Mutating a nanobody against a TY-Chap domain

A site built from beta strands and their surrounding loops poses a mixed chemical problem when aromatic and aliphatic side chains lie among charged ones. A binder has to cover the oily patches while offering partners to the polar groups it cuts off from water. The target here, a TY-Chap central domain-containing protein from Cyanobacteriota (possibly just one domain of it), presented such a surface. Every structure was modelled, and each verdict on binding was a prediction drawn from that model, with nothing measured.

Target sequence: MNPPPLPNLHDRVAEILRRSGVPYLEQDGAFFVDRGTTRVTVLLCTWNQYSVVRIYAPVASHFVRVDETLTRFLACENNRVLFGKFSLDMEARCIWFEHALLGDFLDADELLVALESVAAIADEYDEPIAAMSGGERFSD

Starting nanobody: QVQLVESGGGLVQPRGSLRLSCAASGFTSGLNLMSWYRQAPGKEREMVSTIWLSDGITNYSDSVKGRFTISRDNAKNTVYLHMNSLKPEDTAVYYCNAARPGLSPWGQGTQVTVSS

Backbone model:
Amino acid sequence: MNPPPLPNLHDRVAEILRRSGVPYLEQDGAFFVDRGTTRVTVLLCTWNQYSVVRIYAPVASHFVRVDETLTRFLACENNRVLFGKFSLDMEARCIWFEHALLGDFLDADELLVALESVAAIADEYDEPIAAMSGGERFSD
Amino acid sequence: QVQLVESGGGLVQPRGSLRLSCAASGFTSGLNLMSWYRQAPGKEREMVSTIWLSDGITNYSDSVKGRFTISRDNAKNTVYLHMNSLKPEDTAVYYCNAARPGLSPWGQGTQVTVSS
């Protein structure tokens, strides 16, 4: 993915967050939203010809164990969640919960619902997944 | 589209100190986690330290706790590994990794040699 300047999308996301009353920080072109012990990242980028909004949160870091119990749990929970997915990053030894939206014609409800889903699920699942994987939660 | 460059390695005496740097360039927006790994000859690459870039929370392997400190300078897109009380078993190539979902680049590494 190549990151062209996206001023219209950036302004649109900032406007949605401000109007919804969601506190956020900006750093290096990304937005950060805290919920419970979880910090959610909103990244603006392009993929092929599309503007994309990626919404993600860490669930566990530097895990030491990836076994059938963990992988089956992640797969089964991915069957149940409506917005987003758990992903297993073997290179970074991190488990993420993440969702992507098209940025062209972004609706406020599309962004806010996805943001709430990622925040709520990452926060709800970080403790059990950290325990299964021998990793640590974001706030540890 | 993200490049990492490590620097600061070298030869040092036991109980000495070194500071490694890892500078990130390119599309660095949304990078969440940066880590130091090391690999000694004949051994697997192992985690040394991690730092969450948004709030600076850090983690360390048991082998380096109390001796190594990871820190960041977000303005320079750079993380540092401050290594104190170095031991011969710390001899390795040190690699930097940075991560966000779908992107986990590695640097080329910097050699640290602690003389016996």
């Amino acid at each position: 993915m190549n990151p062209p300047p996206l001023p219209n999308l950036h302004d649109r996301v900032a406007e949605i967050l401000r109007r919804s009353g969601v506190p956020y920080l900006e750093q290096d072109g990304a937005f950060f939203v805290d919920r419970g012990t979880t910090r959610v990242t909103v990244l603006l980028c392009t993929w092929n010809q599309y503007s994309v909004v990626r919404i993600y949160a860490p669930v566990a870091s530097h895990f030491v164990r990836v076994d059938e119990t963990l992988t089956r749990f992640l797969a089964c929970e991915n069957n149940r969640v409506l917005f987003g997915k758990f992903s297993l990053d073997m290179e970074a030894r991190c488990i993420w919960f993440e969702h992507a939206l098209l940025g062209d014609f972004l609706d406020a409800d599309e962004l806010l619902v996805a943001l709430e889903s990622v925040a709520a699920i990452a926060d709800e699942y970080d403790e059990p997944i950290a325990a299964m994987s021998g990793g640590e939660r974001f706030s540890d | 589209q993200v490049q990492l460059v490590e620097s600061g390695g070298g030869l040092v005496q036991p109980r000495g100190s070194l500071r490694l740097s890892c500078a990130a360039s390119g599309f660095t927006s949304g990078l969440n986690l940066m880590s130091w790994y090391r690999q000694a000859p004949g051994k697997e690459r192992e985690m040394v330290s991690t730092i969450w870039l948004s709030d600076g929370i850090t983690n360390y392997s048991d082998s380096v706790k109390g001796r190594f400190t990871i820190s960041r300078d977000n303005a320079k897109n750079t993380v540092y590994l401050h290594m104190n009380s170095l031991k011969p078993e710390d001899t390795a190539v040190y690699y930097c990794n940075a991560a966000r979902p779908g992107l986990s680049p590695w640097g080329q590494g910097t050699q640290v040699t602690v003389s016996s």

Residues are numbered sequentially along each chain, without an antibody numbering scheme. Each candidate was made from, and compared with, the best design so far, called the template.

The first candidate, L53F in CDR2, was expected to be a much weaker binder than the starting nanobody. The leucine had only grazed target Q27, yet with phenylalanine the complex could not be modelled reliably. So light a contact did not explain so large a loss.

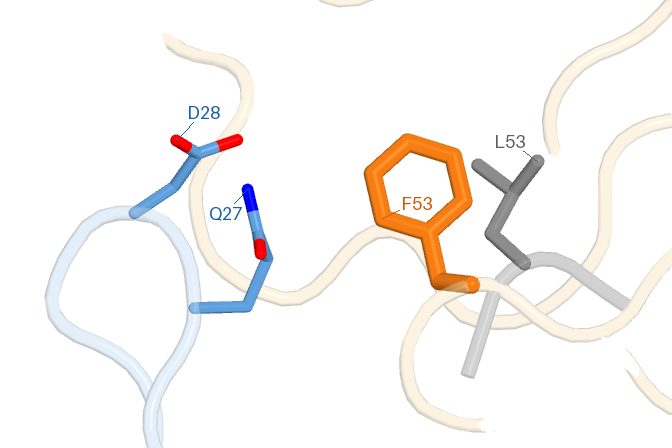
L53F near target Q27 and D28, with the old side chain in gray, the new one in orange and target residues in blue. Dashes in these pictures mark polar contacts in a single prediction; only those that persist from model to model count as bonds in the text.

L33F, in CDR1, was expected to give a stronger binder. Leucine had scarcely reached target A92, whereas phenylalanine lay against target S61, H62, C94 and W96. The broad ring probably covered a patch that leucine had left open. Nearby, binder T50 gained a hydrogen bond to target H62, although binder W52 lost contact with target W96. F33 entered the template.

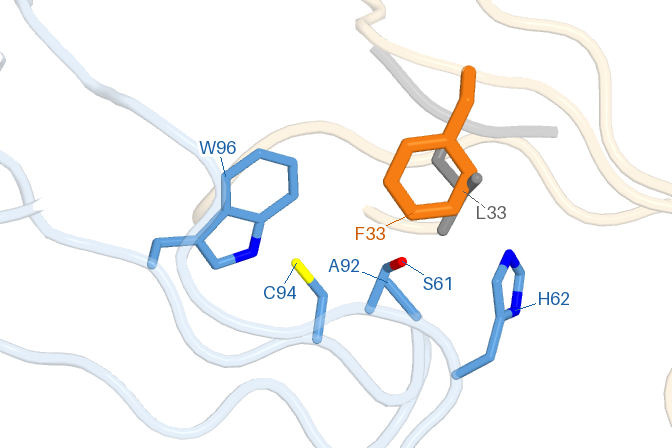
L33F among target S61, H62, A92, C94 and W96.

With S29G in CDR1, the nanobody was expected to bind about as well as the template. Serine had rested against target D28 and hydrogen-bonded to the backbone of target D28 and A30, which glycine merely brushed. New packing between binder R100 and target L43 may have compensated, though R100 also approached the similarly charged target R54. The template kept its serine.

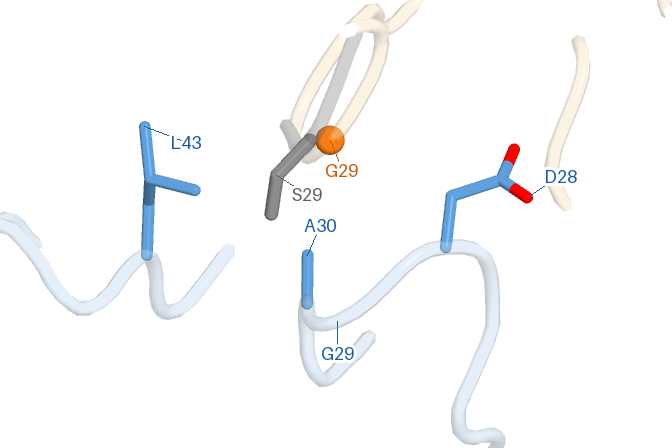
S29G beside target D28, G29, A30 and L43.

The CDR3 mutation P101M was expected to make a weaker binder. Methionine preserved proline's contacts with target Y56, W96 and E98, but the backbone hydrogen bond to target R54 gave way to simple packing. Binder F33 also lost contact with target C94 and W96. Proline's ring restricts the backbone and may have held the loop in a shape that suited this surface, so the flexible replacement plausibly fitted less well.

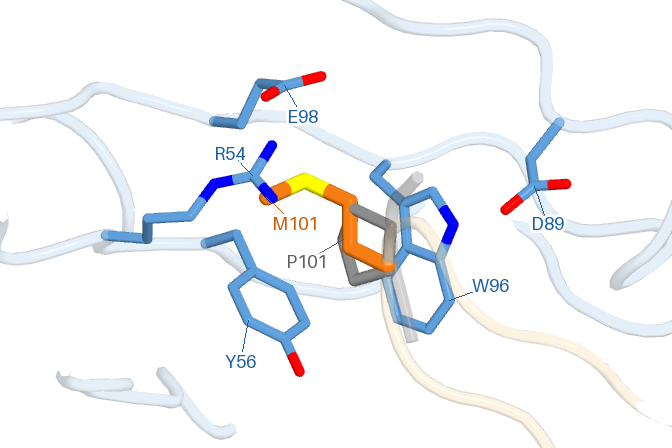
P101M with target R54, Y56, D89, W96 and E98.

Next came L53G, expected to be a far weaker binder. In this template the backbone of binder L53 hydrogen-bonded to target Q27, while the glycine variant had no dependable placement on the target. Since both a larger and a smaller residue fared badly, leucine may have been supporting the shape of CDR2.

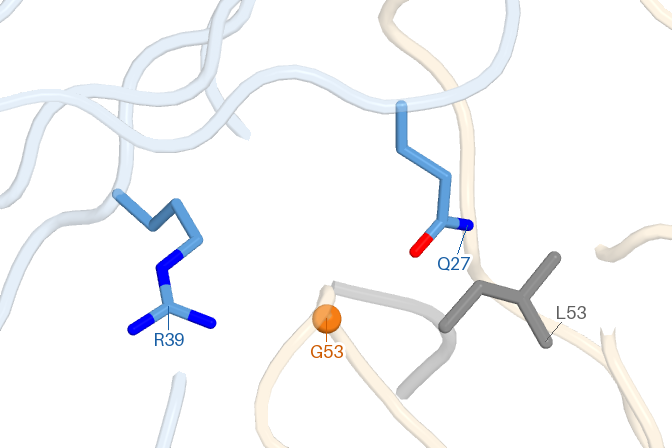
L53G laid onto the template's pose, near target Q27 and R39.

A candidate combining T50S and D55S in CDR2 was expected to be a stronger binder. At position 50, serine gave up threonine's hydrogen bond and packing with target H62. At position 55, a salt bridge to target R39 was exchanged for contact with target F138. Meanwhile, the backbone of binder S54 gained a hydrogen bond to target R39, as did binder N74 to target Q27. Exposed salt bridges often contribute little because water competes for both charges, which may have made the exchange affordable. Neither mutation could be credited alone, and both were carried forward.

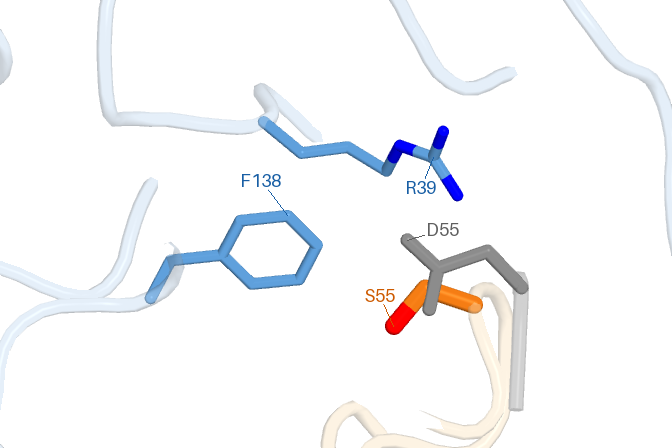
D55S beside target R39 and F138.

S29G was then tried on the updated template, where it was expected to yield a much weaker binder. Glycine again lost serine's hydrogen bonding to target D28. This time binder T28 also lost its hydrogen bond to that aspartate, and binder F33 parted from target S61. New contacts between binder N32 and target Y56 apparently did not make up the difference. The same mutation could thus be tolerated in one background and costly in another.

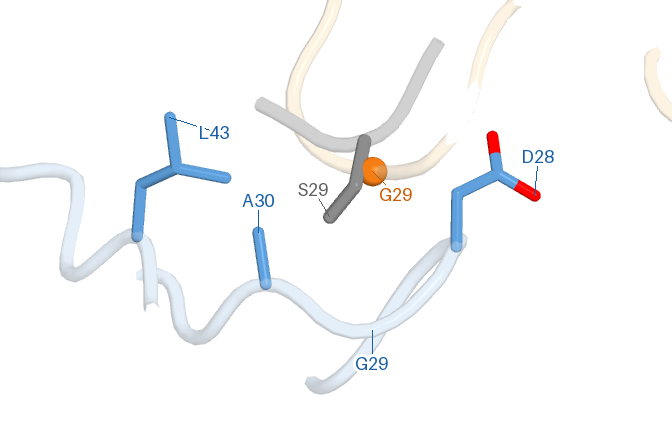
S29G in the updated template, with target D28, G29, A30 and L43.

The candidate carrying S35D, at the end of CDR1, was expected to be a stronger binder. Serine already hydrogen-bonded to target H62, and aspartate kept that bond while also fitting against the histidine. A carboxylate reaches farther than a hydroxyl and readily accepts a hydrogen bond from histidine, which may explain the gain. Hydrogen bonds also appeared between binder Y37 and target R93, and between the backbone of binder G102 and target D89. D35 joined the template.

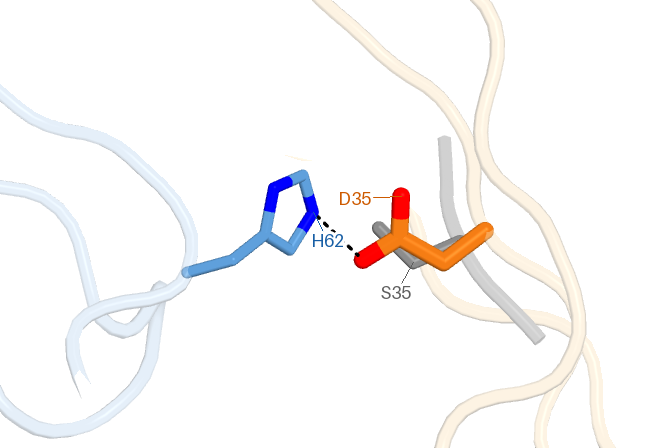
S35D next to target H62.

Together, G30Q in CDR1 and P101W in CDR3 were expected to produce a far weaker binder. The original residues had made backbone hydrogen bonds to target Y56 and R54, respectively, and no convincing complex emerged without them. Replacing glycine and proline with bulky residues could have distorted either loop, but the two effects could not be separated.

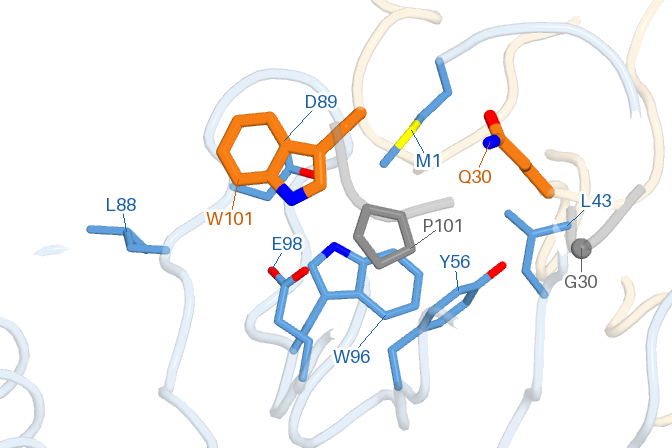
G30Q and P101W laid onto the template's pose, with target M1, L43, Y56, L88, D89, W96 and E98.

Pairing T28A in CDR1 with A99Y in CDR3 gave what was expected to be a much weaker binder. Alanine lacked the hydroxyl with which threonine had bonded to target D28. Tyrosine pressed against target A92, which binder A99 had only skimmed, but the backbone bond from binder G102 to target D89 disappeared. The added packing seemingly did not repay the lost polar contacts, though either mutation might have been responsible.

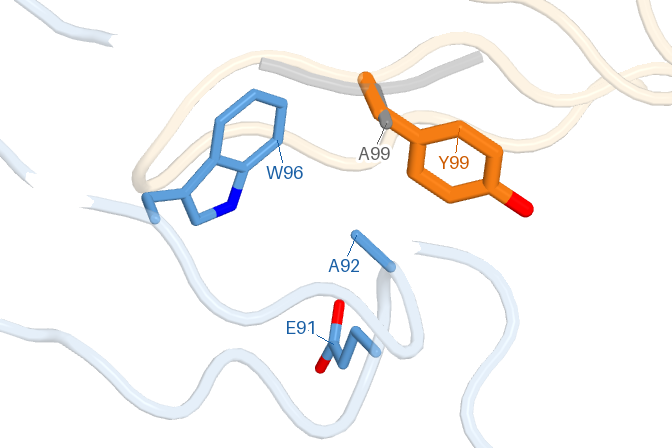
A99Y near target E91, A92 and W96.

For P101D, the expectation was a far weaker binder. Proline had sat against target Y56 and W96 while its backbone bonded to target R54, and the aspartate variant could not be placed with any certainty. Besides freeing the backbone, aspartate would have brought a charge to an aromatic patch bordered by acidic residues, probably a poorer match than methionine.

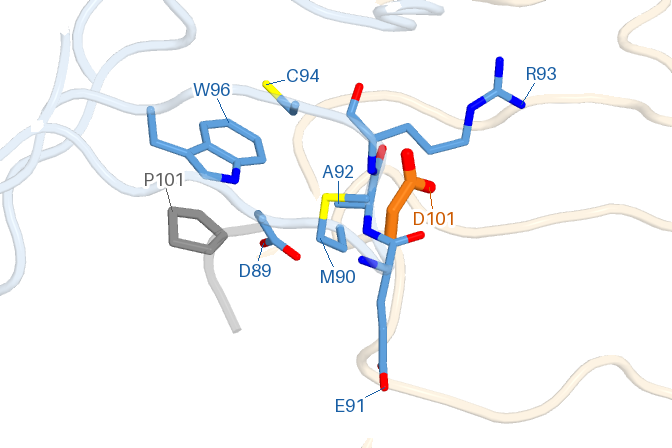
P101D laid onto the template's pose, near target D89, E91, A92, R93 and W96.

F27A, in CDR1, was expected to leave binding essentially unchanged. Phenylalanine had touched target N2, P3, P4, L43 and C45, whereas alanine made no lasting contact. Binder R100 picked up packing against target L43, and contacts with the target's possibly mobile N-terminus may have been worth little. An extensive contact in a model was therefore not necessarily an important one. The template retained F27.

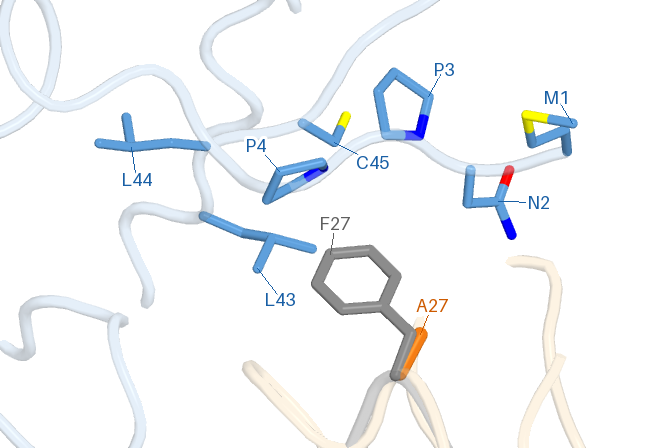
F27A with target M1 through P4 and L43 through C45.

The CDR1 double mutant with T28D and F33V was expected to be a much weaker binder, and it yielded no trustworthy bound structure. An aspartate in place of the hydrogen-bonding threonine could have repelled target D28. Valine was probably too short to replace the ring against target S61, H62, C94 and W96. Their separate contributions remained unknown.

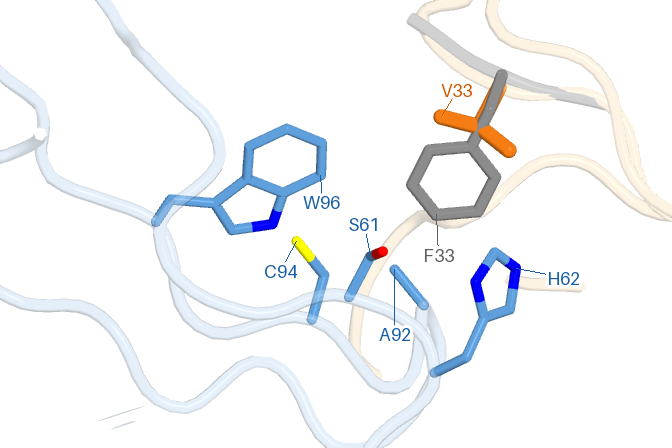
F33V laid onto the template's pose, among target S61, H62, A92, C94 and W96.

With D35P, a far weaker binder was expected. Aspartate had bonded to and rested against target H62, while the proline variant found no well-defined position on the target. Proline has neither a polar side chain nor a backbone NH, so it may have both removed that bond and disturbed the binder's own strand.

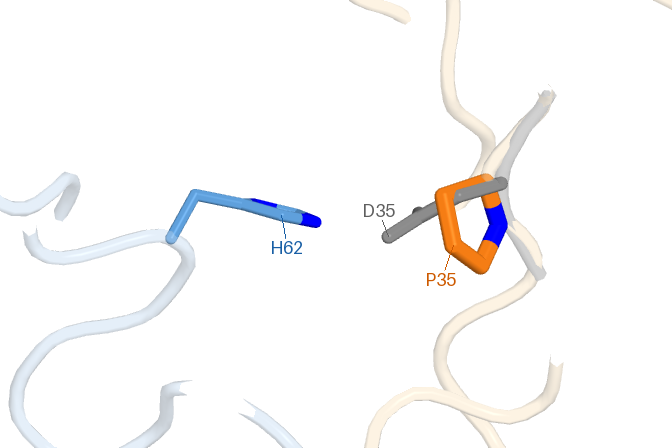
D35P laid onto the template's pose, beside target H62.

D35L was expected to be a weaker binder than the template. Leucine still lay against target H62 but could not hydrogen-bond to it, and binder F33 lost contact with target S61. Although new hydrogen bonds formed elsewhere, including one from binder N59 to target E136, the result suggested that position 35 needed polarity as well as reach.

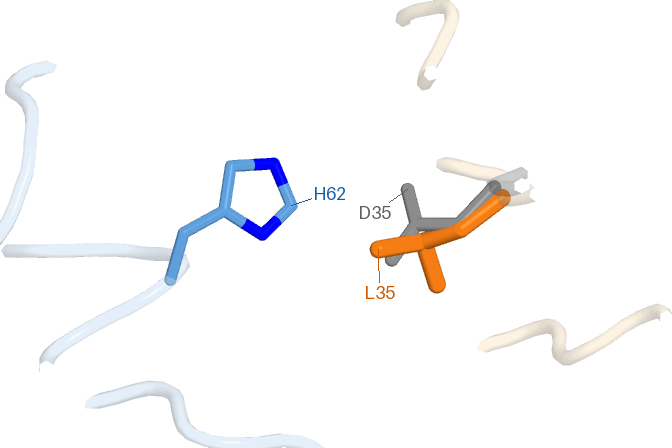
D35L next to target H62.

The best design overall carried L33F, S35D, T50S and D55S. Its interface was modelled with confidence, and it was expected to be a much stronger binder than the starting nanobody.

Final nanobody: QVQLVESGGGLVQPRGSLRLSCAASGFTSGLNFMDWYRQAPGKEREMVSSIWLSSGITNYSDSVKGRFTISRDNAKNTVYLHMNSLKPEDTAVYYCNAARPGLSPWGQGTQVTVSS

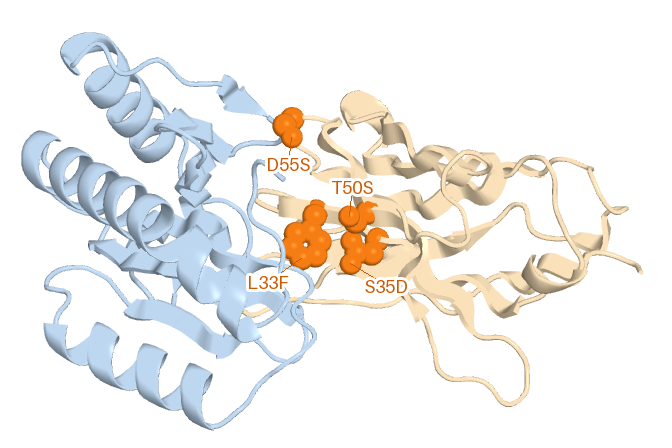
The final complex, with the target in pale blue, the binder in pale orange and the side chains that differ from the start as orange spheres.

Against this target, the predictions favored an aromatic ring at binder position 33 to cover target S61, H62, C94 and W96, and an aspartate at 35 to both touch and hydrogen-bond to target H62. They favored serines at 50 and 55 as a pair, along with keeping leucine at 53 and proline at 101, the latter over target Y56 and W96. Small hydroxyl-bearing residues at 28 and 29 appeared to suit the target's D28 loop, although position 28 was never changed alone and the value of S29 depended on the template. The ring at binder position 27 seemed dispensable. The predictions argued against glycine or phenylalanine at 53, proline or leucine at 35, and flexible or charged replacements for the proline in CDR3.